# Redesigning a Minibinder Against a Glutaredoxin-Dependent Peroxiredoxin

The target is a glutaredoxin-dependent peroxiredoxin, an enzyme that breaks down peroxides; the chain shown may be one domain of it.

Target sequence: MPIKVGDALPDVKVFEGTPGGEVKLRDLFAGKKGVIVAVPGAFTPGCSKTHLPGYVQNFDKFKAAGADIVACLATNDPFVMSAWGEAQGATGKVRMLSDMNAEATKAFDLGMDAMGLTRAQRYSMVIQDNVVKALNLQANPGEMTCSLADPTLEQVAKL

Starting binder, 86 residues: GEEEEEEEEEERWARAMRRIVKIFYRFARKYARRFNPSTMREMRREFRREVRELFEEEGLELDEEYLEELERALEAFVRRYREALQ

The two are predicted to dock like this:
């Protein structure tokens, strides 16, 4: 059953920077307000042209609305995620988190299978002190509406 | 129908993305120990050619801005890969 509003974040790890850069999601969001934007894959046209750039461009607005953390999640490995983030101008702004083992994606039950690989669905998630406050799951992985930066920012501001 | 065409295009994009990542790793193995301006120019030229061939083979459109993003990402990837080896 997919994670829903009101659920606590599962005790899972992701990676940042390198395969040795483990990050536990509960530690990252403990006592903090923030956002996870998840994408089906680094470098795909929608992710690179629209989805991630919106969060990078609006990073200062997220901070002003009280977000401590803005993070992007995908099942690409940490070298790919880091390189994509740098190419997108996310360094020092949006944290680029690799779910390369699909541990978070599987625990959220927000994955999809493509040619024997688990990929994240497209969504944004608002989190406060490890509790899910909003989940904006796209009905189709190619569609970018409810999970874009502007709608998600509005939800952050209301907390 | 239209639904089948969208699924076929999504499969082509998924396959292209996997091929791009394989190219990233191959180039990192080839160029990480030769990370200097002259070699990086050679790498970029070779990479652009391979990505254009890849997109042509997959029947996907490749705009210049997207290719420039991939180039920036390749340089970052190779640099970070080199740093992780040290």
């Amino acid at each position: 059953m997919p994670i829903k509003v009101g659920d606590a974040l599962p005790d899972v790890k992701v990676f940042e920077g390198t395969p040795g850069g483990e990050v536990k999601l509960r530690d990252l969001f403990a006592g903090k307000k923030g956002v996870i934007v998840a994408v089906p894959g680094a470098f795909t046209p929608g992710c690179s042209k629209t989805h991630l750039p919106g969060y990078v461009q609006n990073f200062d607005k997220f901070k002003a609305a009280g977000a401590d953390i803005v993070a992007c999640l995908a099942t690409n490995d940490p070298f790919v995620m880091s390189a994509w983030g740098e190419a997108q101008g996310a360094t020092g702004k949006v944290r680029m988190l690799s779910d390369m083992n699909a541990e978070a994606t599987k625990a959220f039950d927000l994955g999809m299978d493509a040619m024997g690989l688990t990929r994240a669905q497209r969504y944004s998630m608002v989190i406060q002190d490890n509790v899910v406050k909003a989940l904006n799951l796209q009905a189709n992985p190619g569609e970018m509406t409810c999970s874009l930066a502007d709608p998600t920012l509005e939800q952050v501001a209301k907390l | 129908g239209e639904e089948e065409e969208e699924e076929e295009e999504e499969e082509r994009w998924a396959r292209a993305m996997r091929r791009i990542v394989k190219i990233f790793y191959r180039f990192a193995r080839k160029y990480a120990r030769r990370f200097n301006p002259s070699t990086m120019r050679e790498m970029r030229r070779e990479f652009r050619r391979e990505v254009r061939e890849l997109f042509e083979e997959e029947g996907l459109e490749l705009d210049e801005e997207y290719l420039e993003e991939l180039e920036r990402a390749l340089e970052a990837f190779v640099r970070r890969y080199r740093e992780a080896l040290q």

Every structure and every outcome below is computed, not measured; whether any of these designs really binds is unknown.

The site on the target is mixed. Phe43, Pro45, Phe79, Val80 and Ala83 offer a greasy surface, Asp77 and Glu86 bring negative charge, and Met115 lies on a loop near the positively charged Arg119. The starting binder meets this surface mainly with its helices 1 and 3. Each variant below is compared with the current lead, which is the starting binder until a variant replaces it.

## Arg18 to Pro and Arg80 to Ala

Problem: In the binder's helix 1, Arg18 lies against target Met115. In helix 3, Arg80 rests on target Ser82 and forms a salt bridge with Glu86. After Arg18 to Pro and Arg80 to Ala, does the binder bind the target more or less avidly?

Solution: Less avidly, it seems; the variant is predicted to be worse, and the current lead stays. Pro18 has no steady contact with the target, and Ala80 only grazes Phe79. The likely reason is lost charge pairing with Glu86, though proline also tends to disturb a helix, and the two effects can't be separated here.

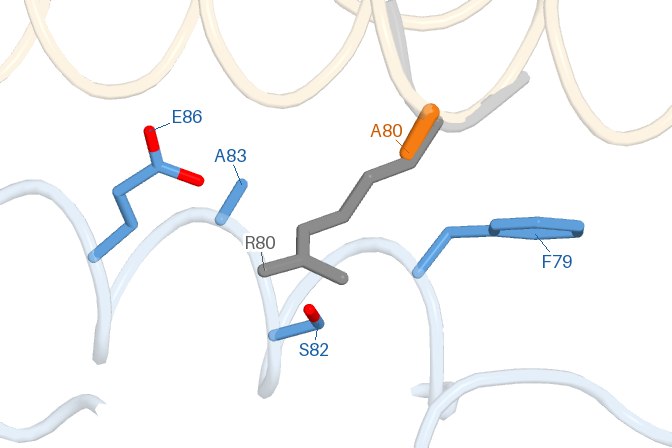
Close-up of Arg80 to Ala, with the old side chain gray, the new one orange, and target residues Phe79, Ser82, Ala83 and Glu86 blue. Throughout, dashed lines are the polar contacts of just the one model drawn; the discussion ignores those that don't recur across predictions.

## Phe24 to Trp and Arg72 to Asp

Problem: Phe24 in helix 1 sits against target Phe43. Arg72 in helix 3 hydrogen-bonds to the backbone of target Ala87 and lies against that residue. State how the Phe24 to Trp and Arg72 to Asp substitutions alter the interaction between the binder and the target.

Solution: The interaction is greatly diminished, according to the prediction, and the lead is unchanged. Trp24 keeps Phe43 and adds Val80, but Asp72 has no steady contact. The binder's unaltered Glu69 also loses its hydrogen bonds to target Ser48, Trp84 and Gln88. The shorter, oppositely charged Asp72 probably can't replace arginine's reach to Ala87; whether Trp24 also hurts is unclear.

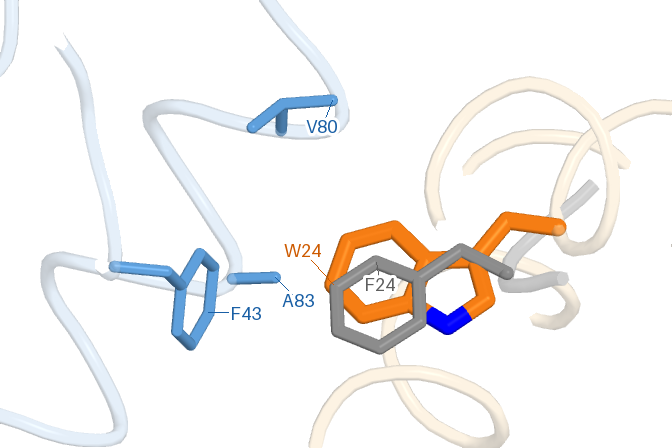
Close-up of Phe24 to Trp, with target residues Phe43, Val80 and Ala83.

## Met17 to Trp

Problem: Met17, in helix 1, makes only light contact with target Ala42 and Thr44. Does the Met17 to Trp variant lose affinity for the target?

Solution: Yes, affinity is predicted to be lost, and the lead remains as it was. Yet Trp17 gains neighbors, lying against target Ala42, Phe43, Asn76 and Val80. The contacts alone don't explain the result; perhaps the bulky ring is hard to fit here.

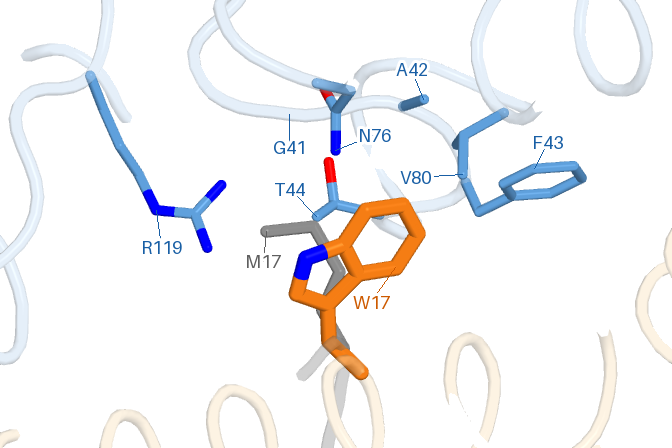
Close-up of Met17 to Trp, with target residues Gly41, Ala42, Phe43, Thr44, Asn76, Val80 and Arg119.

## Met17 to Leu and Phe77 to Pro

Problem: Met17 again starts from light contact with target Ala42 and Thr44. Phe77, in helix 3, is buried against target Phe79, Val80 and Ala83. After Met17 to Leu and Phe77 to Pro, does the binder bind the target more or less avidly?

Solution: Far less avidly, it seems from the prediction, so this variant isn't carried forward. The model gives no trustworthy placement for either new side chain, so new contacts can't be read. Proline is a plausible culprit, since it removes an aromatic ring and suits the middle of a helix poorly, but Leu17 isn't tested alone.

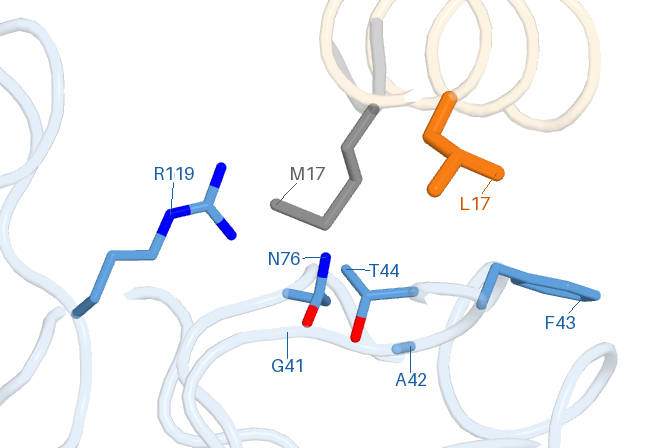
Close-up of Met17 to Leu, with target residues Gly41, Ala42, Phe43, Thr44, Asn76 and Arg119.

## Ala14 to Leu and Tyr25 to Phe

Problem: Both positions are in helix 1. Ala14 just reaches target Arg119, while Tyr25 lies against target Asp77 and hydrogen-bonds to it. State how the Ala14 to Leu and Tyr25 to Phe substitutions alter the interaction between the binder and the target.

Solution: The interaction is strongly diminished in the prediction, and the lead stands. Leu14 now lies against Arg119, but Phe25 keeps only slight contact with Asp77. Elsewhere, Arg18 swaps Met115 for Leu117, Phe77 loses Val80 and Ala84 loses Phe79. Without its hydroxyl, Phe25 can't make the side-chain hydrogen bond to Asp77, which may account for part of the loss.

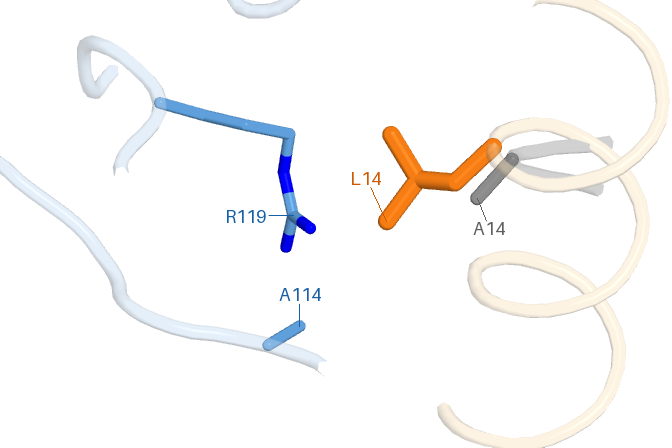
Close-up of Ala14 to Leu, with target residues Ala114 and Arg119.

## Asp63 to Glu

Problem: Asp63, in a binder loop, forms a salt bridge with target Lys49. Does the Asp63 to Glu variant lose affinity for the target?

Solution: No, affinity is predicted to be about the same, and the lead is kept. Glu63 has the same charge but only brushes Lys49. This suggests that the salt bridge contributes little.

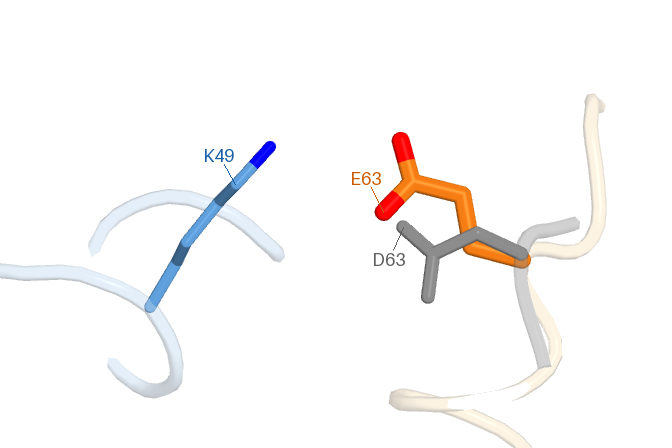
Close-up of Asp63 to Glu, with target residue Lys49.

## Glu69 to Leu

Problem: Glu69, in helix 3, hydrogen-bonds to target Ser48, Trp84 and Gln88. After Glu69 to Leu, does the binder bind the target more or less avidly?

Solution: More avidly, it seems; the variant is predicted to be better and becomes the current lead. Leu69 gives up all three hydrogen bonds and lies against target Ala87 and Gln88 instead. A likely reason is that a nonpolar side chain avoids the cost of burying a charge.

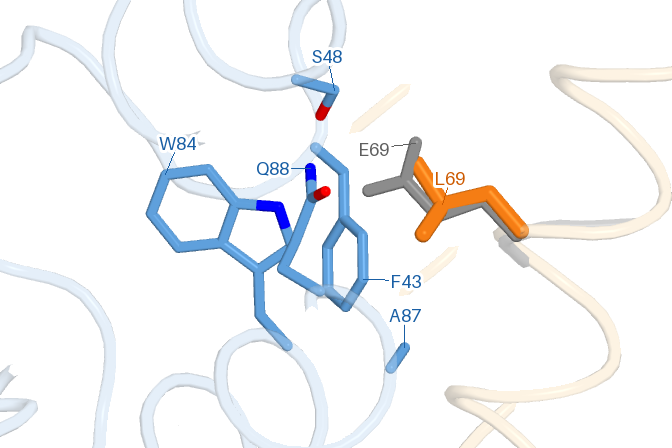
Close-up of Glu69 to Leu, with target residues Phe43, Ser48, Trp84, Ala87 and Gln88.

## Phe24 to Lys and Leu69 to Tyr

Problem: Phe24 sits against target Phe43, and the newly installed Leu69 against Ala87 and Gln88. State how the Phe24 to Lys and Leu69 to Tyr substitutions alter the interaction between the binder and the target.

Solution: The interaction is predicted to be greatly diminished, and the lead with Leu69 stays. Neither new side chain is placed reliably, so its contacts remain unknown. Lysine brings a charge to a spot facing an aromatic ring, which may be costly, but the share due to Tyr69 can't be told.

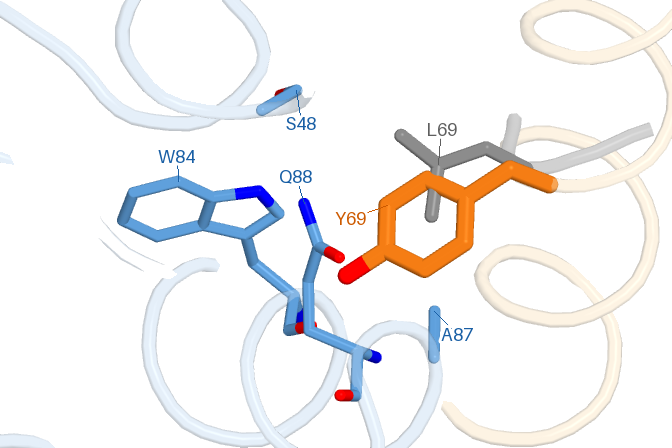
Close-up of Leu69 to Tyr, laid onto the earlier design's pose, with target residues Ser48, Trp84, Ala87 and Gln88.

## Arg80 to Lys

Problem: Arg80, in helix 3, lies against target Ser82 and pairs with Glu86. Does the Arg80 to Lys variant lose affinity for the target?

Solution: No, affinity is preserved in the prediction, and the lead doesn't change. Lys80 keeps the salt bridge with Glu86, touches Ser82, Ala83 and Glu86, and hydrogen-bonds to Ser82. Keeping the positive charge is probably what matters.

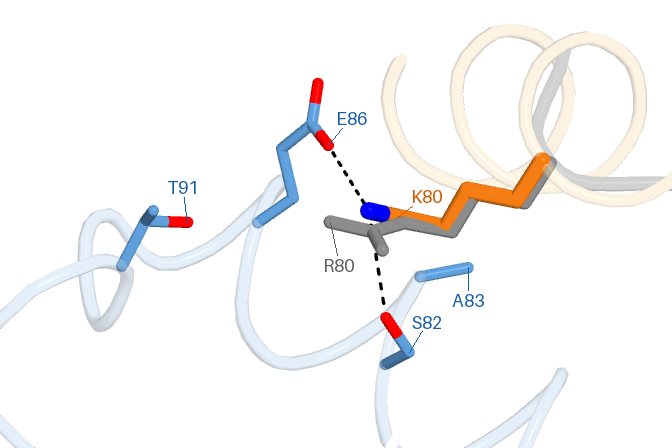
Close-up of Arg80 to Lys, with target residues Ser82, Ala83, Glu86 and Thr91.

## Arg15 to His and Phe24 to Tyr

Problem: Both residues are in helix 1. Arg15 has a marginal contact with target Met115; Phe24 sits against Phe43. After Arg15 to His and Phe24 to Tyr, does the binder bind the target more or less avidly?

Solution: Apparently neither; predicted binding is about the same, and the lead is retained. His15 has no steady contact, while Tyr24 still lies against Phe43. Tyrosine keeps the aromatic ring, which likely explains why it is tolerated.

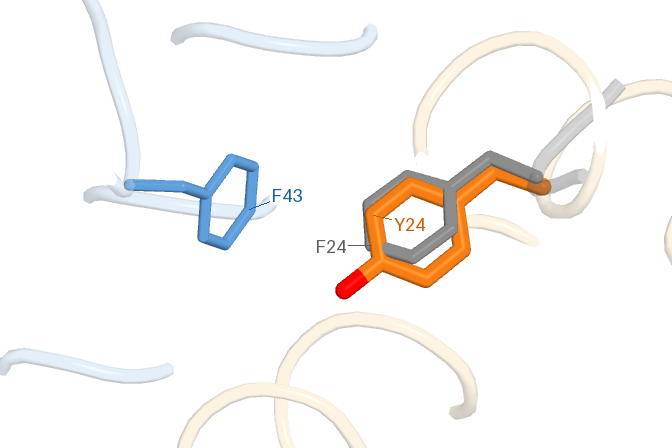
Close-up of Phe24 to Tyr, with target residue Phe43.

## Ala14 to Glu

Problem: Ala14, in helix 1, scarcely reaches target Arg119. State how the Ala14 to Glu substitution alters the interaction between the binder and the target.

Solution: The interaction is enhanced, by prediction, and this variant becomes the current lead. Glu14 forms a salt bridge with Arg119 and lies against Ala114 and Met115. Nearby, Arg15 settles against Met115, and Arg18 hydrogen-bonds to the backbone of Ala114 and Met115. The opposite charges of Glu14 and Arg119 offer a simple explanation.

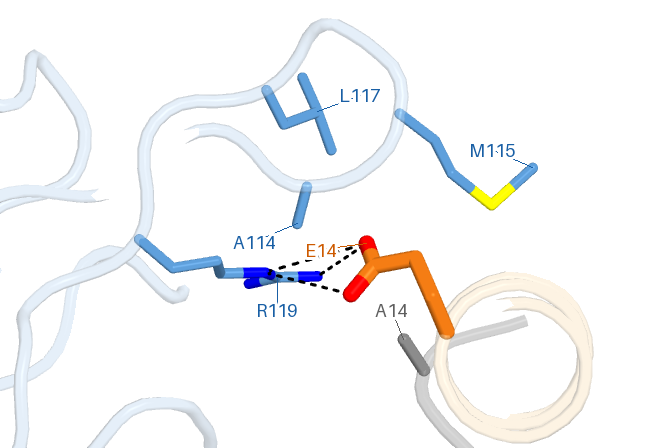
Close-up of Ala14 to Glu, with target residues Ala114, Met115, Leu117 and Arg119.

## Glu11 to Ser and Phe77 to Trp

Problem: In the new lead, Glu11 of helix 1 lies against target Met115. Phe77 of helix 3 nestles against Phe79, Val80 and Ala83. Does the Glu11 to Ser and Phe77 to Trp variant lose affinity for the target?

Solution: Yes, a large loss of affinity is predicted, and the lead holds. Ser11 has only a faint contact with Met115. Trp77 keeps all three of phenylalanine's neighbors, but Arg80 loses its salt bridge with Glu86. Tryptophan's extra size may disturb the surroundings, though the pairing of edits leaves this open.

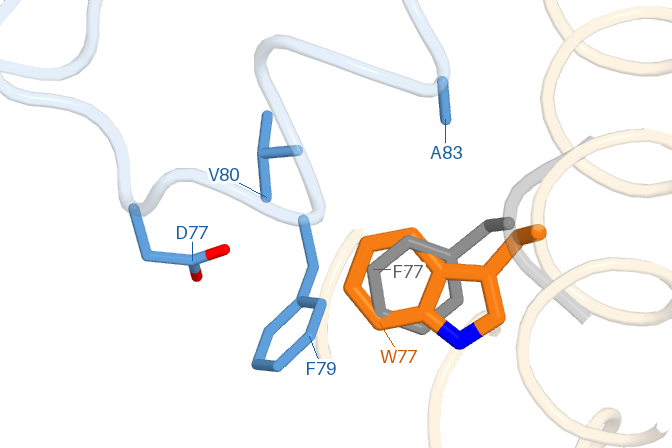
Close-up of Phe77 to Trp, with target residues Asp77, Phe79, Val80 and Ala83.

## Phe35 to Tyr

Problem: Phe35, in a binder loop, has no steady contact with the target. After Phe35 to Tyr, does the binder bind the target more or less avidly?

Solution: Apparently neither; predicted binding is about the same, and the lead carries on. Tyr35 has no steady contact either, which fits a position away from the interface.

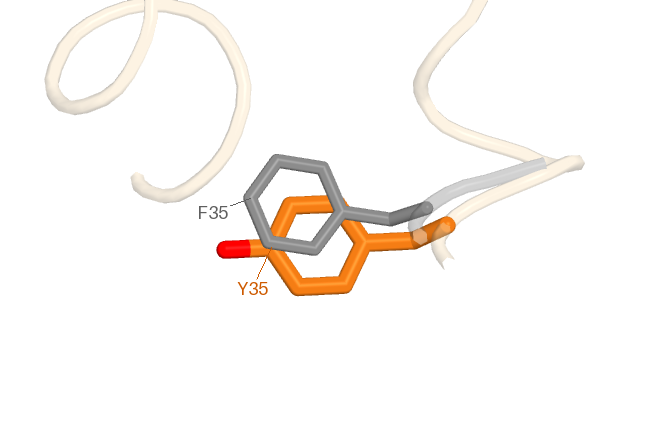
Close-up of Phe35 to Tyr, with no target residue close enough to be drawn.

## Arg72 to Pro and Arg79 to Tyr

Problem: Both arginines are in helix 3. Arg72 touches target Ala87 and hydrogen-bonds to its backbone; Arg79 forms a salt bridge with Glu86. State how the Arg72 to Pro and Arg79 to Tyr substitutions alter the interaction between the binder and the target.

Solution: The interaction is severely diminished in the prediction, and the lead stays put. Pro72 hardly meets Ala87, Tyr79 has no steady contact, and Leu69 loses Gln88. Both arginines' polar links disappear together, a probable cause, but their shares can't be divided.

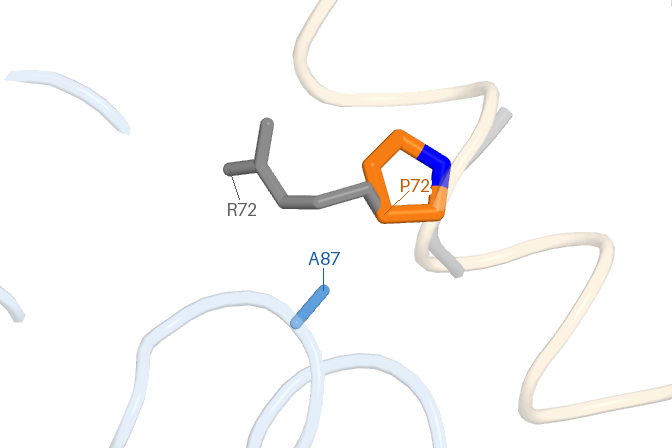
Close-up of Arg72 to Pro, with target residue Ala87.

## Glu11 to Arg and Ala73 to Val

Problem: Glu11, in helix 1, lies against target Met115, and Ala73, in helix 3, against Phe43. Does the Glu11 to Arg and Ala73 to Val variant lose affinity for the target?

Solution: No, it gains affinity in the prediction and becomes the current lead. Arg11 still lies against Met115. Val73 turns to Ala83, Trp84 and Ala87, while Ile20 and Val21 take up contact with Phe43. In exchange, Tyr66 no longer lies against Phe43, and Leu69 loses Ala87 and Gln88. Valine's larger nonpolar surface may help, but neither edit is isolated.

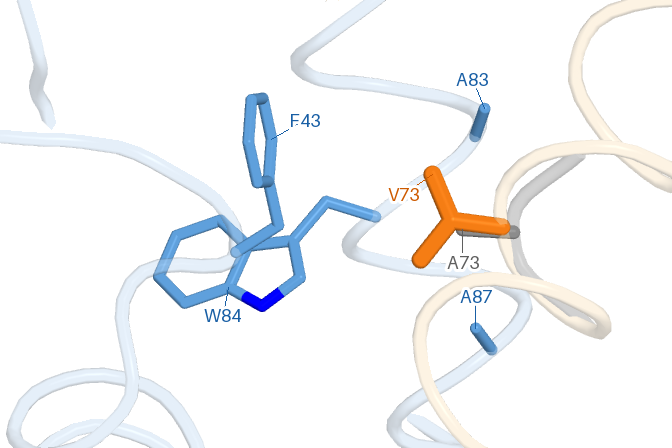
Close-up of Ala73 to Val, with target residues Phe43, Ala83, Trp84 and Ala87.

## Leu70 to Phe and Arg80 to Asn

Problem: Both positions are in helix 3. Leu70 sits against target Phe43; Arg80 touches Ser82 and pairs with Glu86. After Leu70 to Phe and Arg80 to Asn, does the binder bind the target more or less avidly?

Solution: Less avidly, it seems; the prediction is worse, and the lead is not replaced. Phe70 still meets Phe43, and Asn80 hydrogen-bonds to Ser82 but loses the salt bridge. Val73 gains Phe43, while Ile20 and Val21 lose it. Uncharged asparagine can't pair with Glu86, a likely part of the cause.

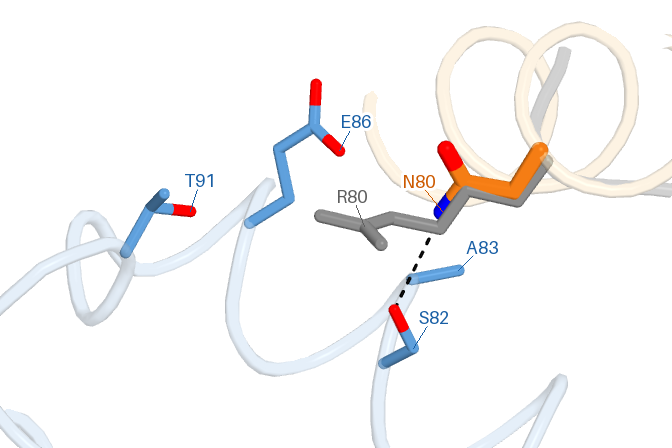
Close-up of Arg80 to Asn, with target residues Ser82, Ala83, Glu86 and Thr91.

## The final design

The best design is the last lead, carrying Glu11 to Arg, Ala14 to Glu, Glu69 to Leu and Ala73 to Val. It is predicted to be far better than the starting binder, with a confidently modelled interface.

Final binder sequence: GEEEEEEEEERRWERAMRRIVKIFYRFARKYARRFNPSTMREMRREFRREVRELFEEEGLELDEEYLELLERVLEAFVRRYREALQ

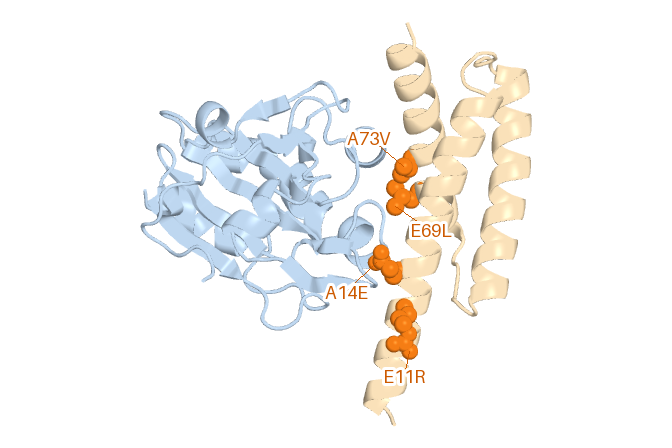
The whole final complex, with the target pale blue, the binder pale orange, and the side chains that differ from the start shown as orange spheres.

## What this target wants from a binder

The predictions favor a nonpolar core flanked by well-placed charges. Around target Phe43, position 24 suits an aromatic side chain: phenylalanine and tyrosine serve about equally, while lysine and tryptophan appear only in much weaker paired variants. Position 77 is best left as phenylalanine, since proline and tryptophan both accompany large predicted losses. Position 17 favors methionine over tryptophan; more contacts don't guarantee a better design.

At the edges, charge should match the target. Glutamate at 14 answers Arg119, and a positive side chain at 80 answers Glu86: lysine holds steady, while alanine and asparagine occur in worse variants. Arginine at 72 seems worth keeping for the backbone of Ala87, and tyrosine at 25 for Asp77, though both were changed only alongside other residues.

Leucine at 69 shows that hydrogen bonds can be worth giving up for nonpolar contact. Valine at 73 and arginine at 11 are favored only as a pair. Avoid proline within the contacting helices: all three variants containing it are predicted to be worse, though never with proline as the only change.